# Mutating a nanobody against a bacterial SRPBCC family protein

The target, an SRPBCC family protein: MRRYIHETVVSTPPESLFRAITELTHWPRWDPELESIEHDGALAPGTRFFLTPRGGPRVRMSIEKAEAPSCFSDLSHLPLATLRTVHEFHPVPGGGTRVRLTLEVFGPLGFLWDRLLVRKQAAGAEAQTRAFVRHVEQRS

The starting nanobody, numbered sequentially along its chain: QVQLQESGGGLVQAGGSLRLSCAASGSIIGLNVMTWYRQAPGKQREWVATMIGNLFIMYASSVEGRFTLSRDNAKNTVYLQMNSLKPEDTAVYYCNLLWRDRFYWGQGTQVTVSS

All structures and binding outcomes here come from computer predictions, and none is measured.

## CDR1 and CDR2

Q: The binder's V33, in CDR1, rests against L112 and L116 on a target helix. True or false: V33A is predicted to outperform the starting design.

A: True, and it becomes the running best. A33 touches only L116, while the binder's D101 gains packing against target R115. A smaller side chain may let the nanobody settle more comfortably against the helix.

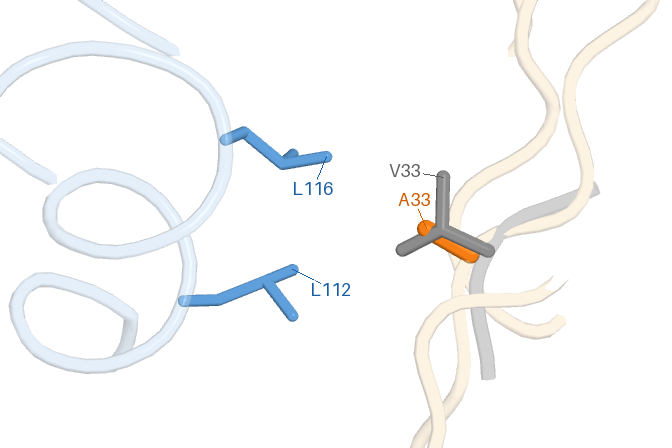
V33A beside target L112 and L116, with the old side chain gray, the new one orange and target residues blue. Each close-up shows one of several predicted models, with close polar atoms joined by dashes; a bond that most other predictions lack is treated as absent in the text.

Q: The binder's N54, in CDR2, has no lasting contact with the target. True or false: N54D changes predicted binding very little.

A: True, so the running best keeps N54. Aspartate makes no steady contact either, and its negative charge apparently has nothing to pair with or disturb.

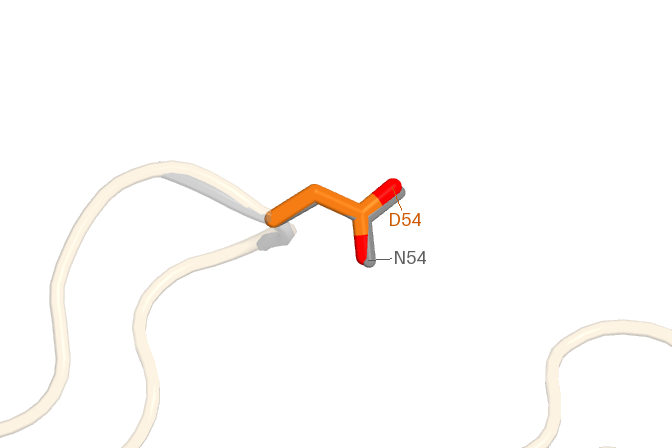
N54D, with no target residue near enough to be drawn.

Q: Neither N32 nor M34 in the binder's CDR1 touches the target consistently. Is predicted binding diminished in the N32S/M34W mutant?

A: No, it is enhanced, and both mutations join V33A in the running best. The new residues also lack steady target contacts, so contacts do not explain the gain. An effect on the shape of CDR1 is possible, but neither mutation can be credited alone.

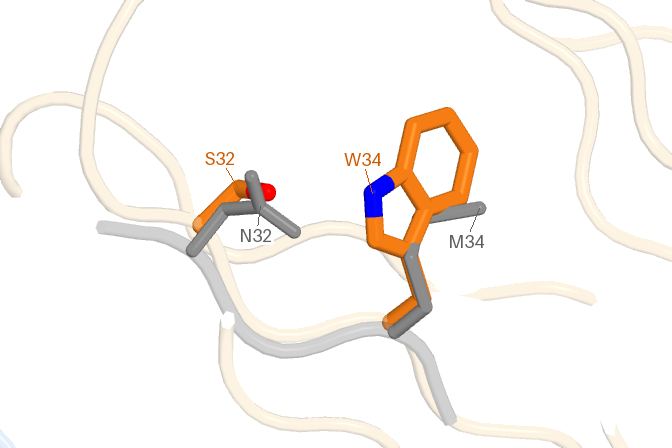
N32S/M34W, with no target residue close enough to appear.

Q: The binder's M58, in CDR2, lies against target W113, and its R102, in CDR3, grazes target R115. Is M58G/R102W expected to gain affinity?

A: No, predicted affinity falls sharply, and the mutant is dropped. No reliable bound arrangement emerges. Glycine removes the side chain that covers W113, while tryptophan adds bulk near R115, and either could be responsible.

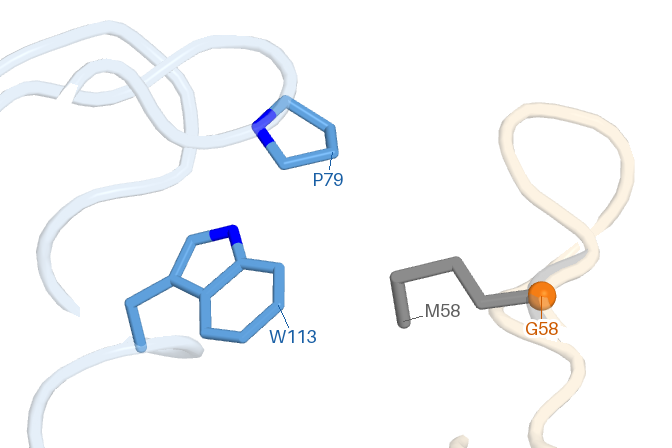
M58G, laid onto the earlier design's pose, with target P79 and W113.

Q: In the binder's CDR2, L55 brushes target L80 and L109, and M58 contacts target W113. Is the modelled effect of L55F/M58I enhancing, neutral or detrimental?

A: Strongly detrimental, and the pair is discarded. This mutant cannot be placed on the target with confidence. Both mutants that replace M58 lose heavily, which suggests that W113 suits a long, flexible, unbranched neighbor. Each carries a second mutation, however, so methionine's role is unproven.

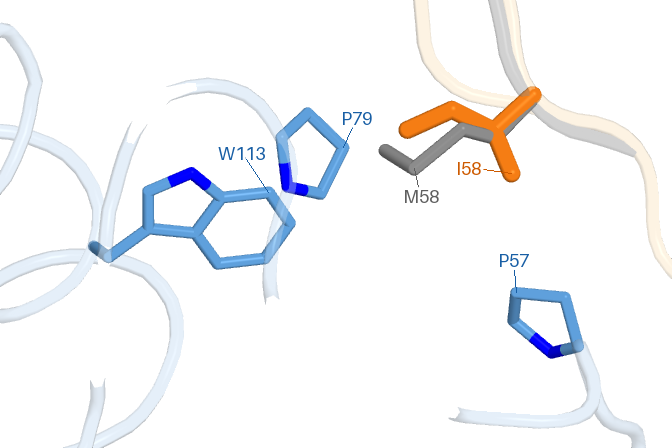
M58I, superimposed on the earlier design's pose, with target P57, P79 and W113.

## CDR3 and the target's helical face

Q: The binder's D101, in CDR3, packs against target R115 and holds it with a salt bridge and a backbone hydrogen bond. True or false: D101E would outperform the running best in predicted binding.

A: False, it would underperform, so D101 stays. E101 makes only glancing contact with R115. The charge is the same, but the extra methylene probably puts the carboxylate out of position.

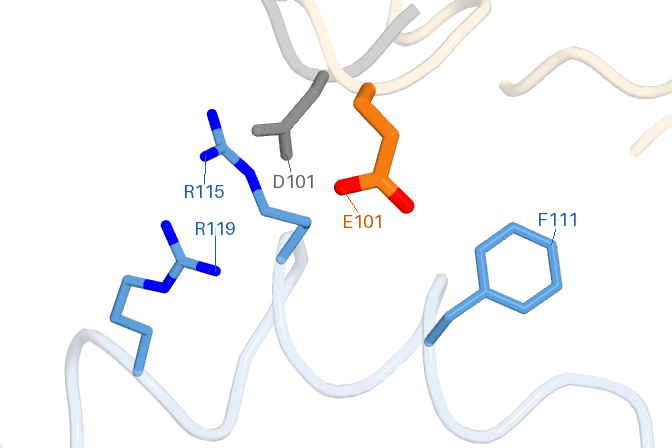
D101E with target F111, R115 and R119.

Q: The binder's L31, in CDR1, sits against target F111 and L112. True or false: L31I makes little difference to computed binding.

A: False; it improves, and I31 is carried forward along with S32, A33 and W34. Isoleucine keeps both contacts and adds target L109, while the binder's A33 now touches L112. The two side chains are the same size, so branching nearer the backbone probably fits this hydrophobic patch better.

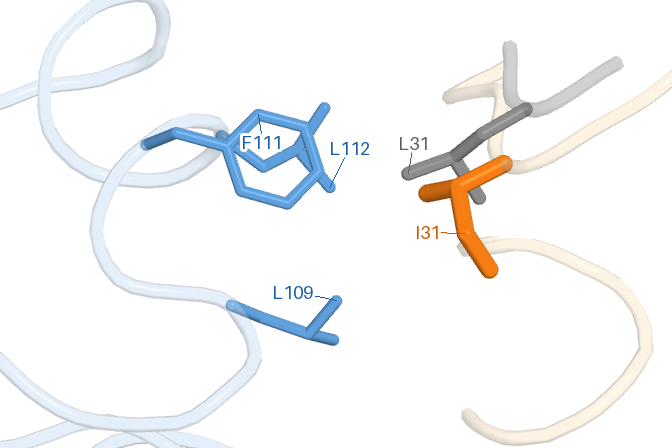
L31I with target L109, F111 and L112.

Q: The binder's F56, in CDR2, covers P79 and L80 on a target loop, while its D101 pairs with target R115. Is binding predicted to be diminished in F56L/D101E?

A: Yes, greatly, and the running best stands. No dependable pose is found. The loss is larger than with D101E alone, which suggests that removing the aromatic ring adds harm of its own.

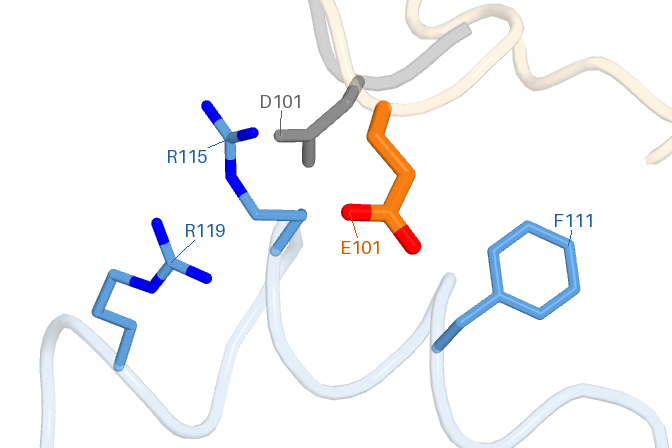
The D101E mutation of F56L/D101E, with target F111, R115 and R119.

Q: The binder's I31 touches target L109, F111 and L112, and its A33 touches L112 and L116. Is I31L/A33V, which restores both starting residues, predicted to raise affinity?

A: No, computed affinity drops steeply, so I31 and A33 remain. V33 still meets L112 and L116, but L31 no longer reaches L109. The binder's I52 loses target L112, and its S61 loses a backbone hydrogen bond to target G55. A new hydrogen bond from binder Q44 to target R54 does not make up the loss. These scattered changes suggest that the two CDR1 residues influence how the whole nanobody sits.

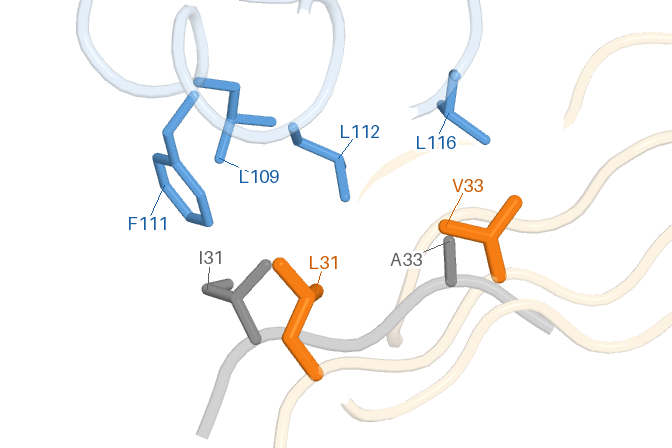
I31L/A33V with target L109, F111, L112 and L116.

Q: D101L puts a hydrophobic side chain where the binder's aspartate forms its salt bridge with target R115. Is the predicted effect enhancing, neutral or detrimental?

A: Severely detrimental, and it is not kept. The nanobody adopts a different pose, with L101 against target L117 and K120. Leucine cannot form a salt bridge, and the shift suggests that the pairing with R115 helps set the binder's position.

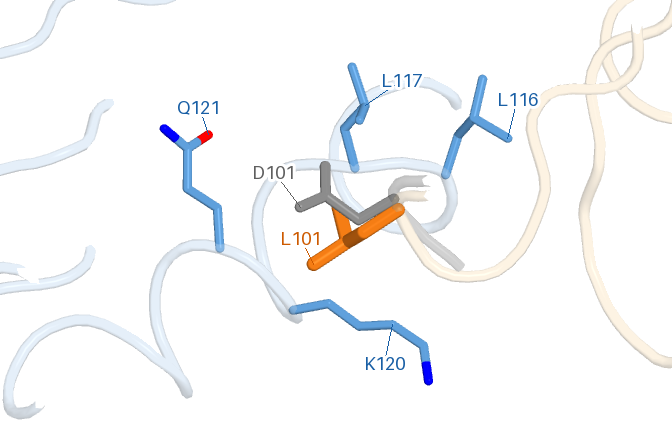
D101L, with the old binder laid onto the new pose, beside target L116, L117, K120 and Q121.

Q: The binder's Y59, in CDR2, just skims target P57, and its D101 engages target R115. True or false: Y59F/D101T is expected to bind better than the running best.

A: False, it is predicted to bind far worse and is set aside. F59 has no steady contact, and T101 lies against target K120 instead of R115. Threonine is polar but uncharged, making the lost salt bridge the likelier cause, although a contribution from Y59F cannot be excluded.

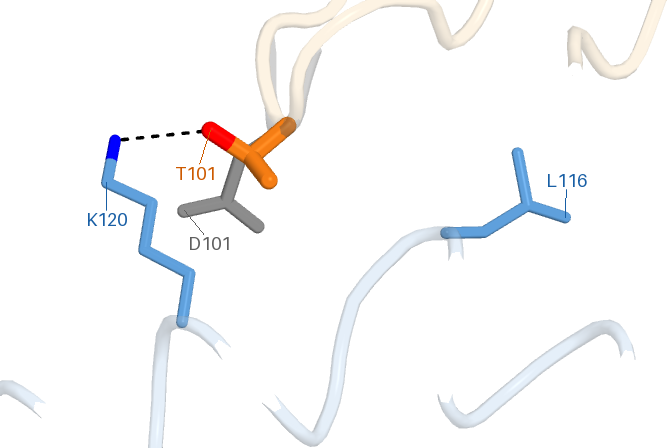
D101T, with the old binder overlaid on the new pose, near target L116 and K120.

Q: The binder's A33 faces target L112 and L116. True or false: A33L leaves modelled binding nearly unchanged.

A: False; it deteriorates badly, and alanine stays. The mutant yields no trustworthy pose. With alanine ahead of both valine and leucine, the likely explanation is limited room: the target's leucines seem to sit too close to admit a large side chain, even a hydrophobic one.

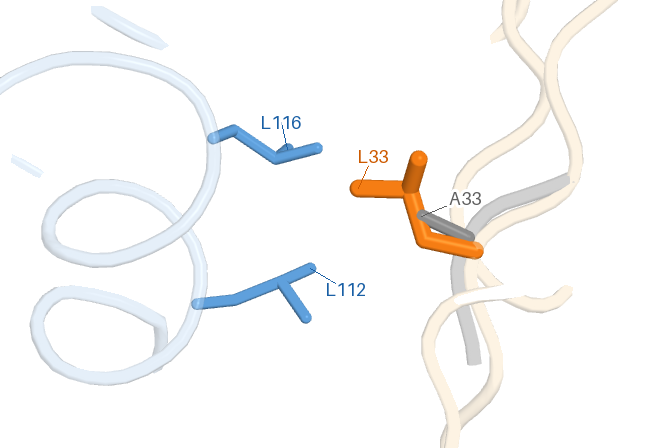
A33L, placed on the earlier design's pose, with target L112 and L116.

## CDR2 and the target's P79–L80 loop

Q: The binder's F56 lies across target P79 and L80, and its R102 lightly touches target R115. Does F56L/R102K diminish predicted binding?

A: Yes, by a wide margin, and neither mutation is adopted. L56 keeps P79 but loses L80, and K102 has no consistent contact. Position 56 gives up the more substantial interaction, but this pair alone cannot assign the cause.

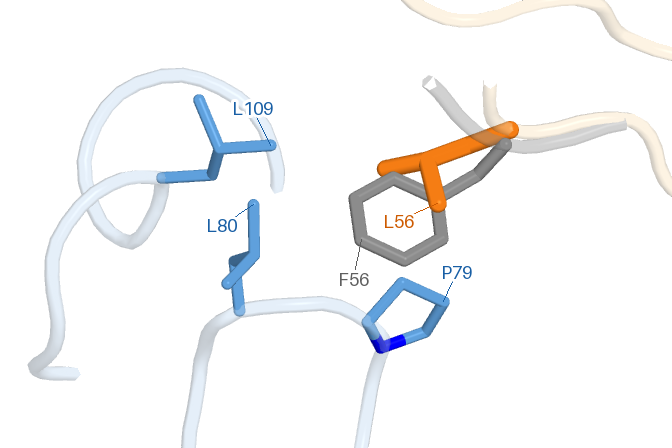
The F56L mutation of F56L/R102K, with target P79, L80 and L109.

Q: F56L on its own replaces the binder's ring over target P79 and L80 while leaving R102 in place. Is it predicted to be a gain-of-affinity mutation?

A: No, expected affinity is much lower, and F56 is retained. Leucine again touches P79 only. This mutation is therefore enough to cause a large loss, and could account for much of the damage in both double mutants that contain it. A broad, flat ring probably spans the proline and its neighbor in a way leucine cannot.

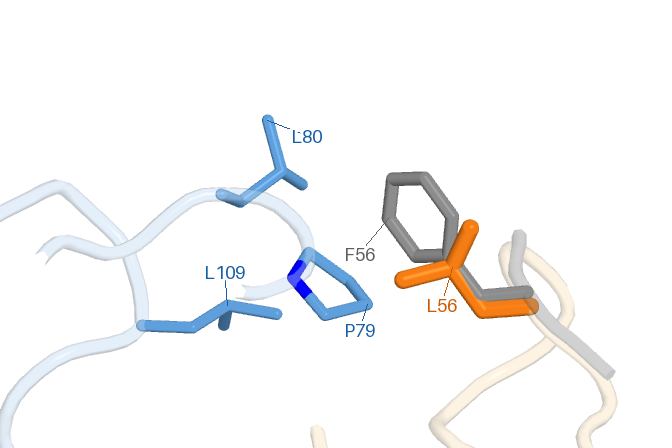
F56L alone, with target P79, L80 and L109.

## CDR3 around the target's R115

Q: D101G removes the side chain from a binder residue that meets target R115 through both backbone and side chain. Is its computed effect enhancing, neutral or detrimental?

A: Highly detrimental, so aspartate remains. G101 keeps the backbone hydrogen bond but loses the packing and the salt bridge, and glycine may also loosen the loop. Taken with the glutamate, leucine and threonine mutants, this suggests that R115 needs a negative charge on a short side chain.

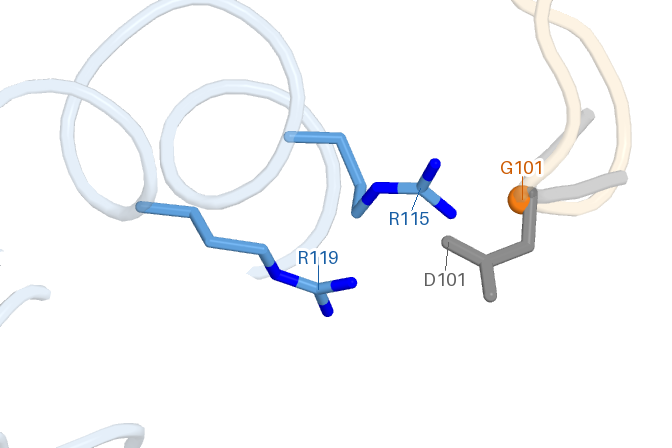
D101G with target R115 and R119.

Q: The binder's F103, in CDR3, lies against target R115. True or false: F103L would beat the running best in predicted binding.

A: False, it would fall far behind and is not carried forward. No convincing complex is predicted. An aromatic face can support arginine through stacking and cation–π attraction, which leucine cannot offer, and that may be what is lost.

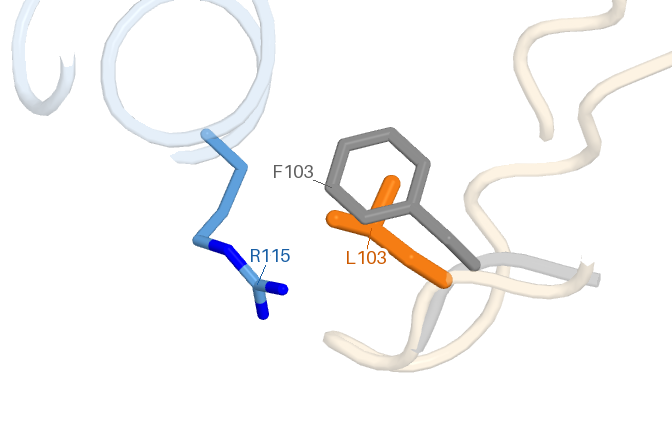
F103L with target R115.

Q: The binder's L98, in CDR3, nestles against target L112, R115 and L116. True or false: L98W hardly alters expected binding.

A: False; it worsens greatly, and L98 stays. The prediction settles on no reliable pose. Leucine already contacts three helix residues, so the much larger indole probably crowds a space that is well filled.

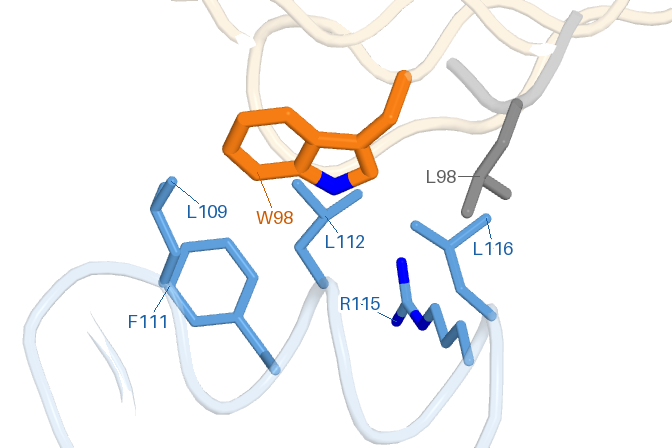
L98W with target L109, F111, L112, R115 and L116.

## The whole interface

The best design overall carries L31I/N32S/V33A/M34W. It is predicted to bind far better than the starting nanobody, and its interface is modelled with confidence.

Its sequence: QVQLQESGGGLVQAGGSLRLSCAASGSIIGISAWTWYRQAPGKQREWVATMIGNLFIMYASSVEGRFTLSRDNAKNTVYLQMNSLKPEDTAVYYCNLLWRDRFYWGQGTQVTVSS

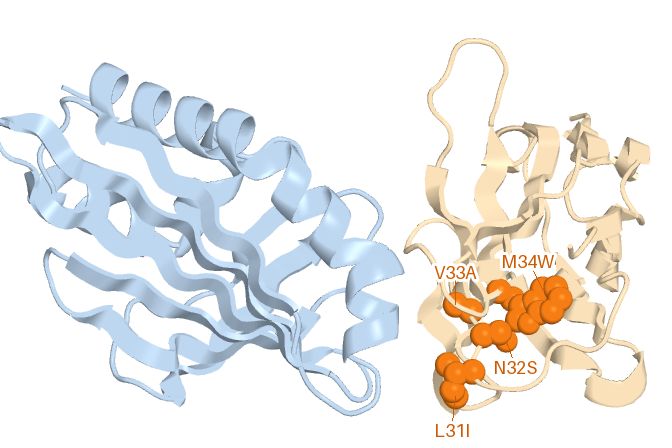
The final complex, with the target pale blue, the binder pale orange and side chains that differ from the start as orange spheres.

Q: What does this target want from a binder?

A: The predictions favor a closely fitted hydrophobic surface over the target's L109, F111, L112 and L116. On the binder, that means isoleucine at 31, a small alanine at 33 and a medium-sized leucine at 98. S32 and W34 are favored as a pair, despite having no steady target contact.

At the target's R115, the predictions favor a short acidic side chain, the binder's D101, with aromatic F103 alongside. The target's P79 and L80 call for another ring, the binder's F56. Binder I52 and M58 cover target W113, and methionine looks worth keeping, though it is only replaced in double mutants. In the framework, W47 rests on target G56 and P57, and S61 forms a backbone hydrogen bond with target G55. These two and I52 are never mutated, so their preferences are unknown.

The predictions argue against adding bulk at binder positions 33 and 98, replacing the rings at 56 and 103 with leucine, and lengthening or neutralizing D101. Even conservative mutations can matter here, so shape and reach deserve as much attention as charge and hydrophobicity.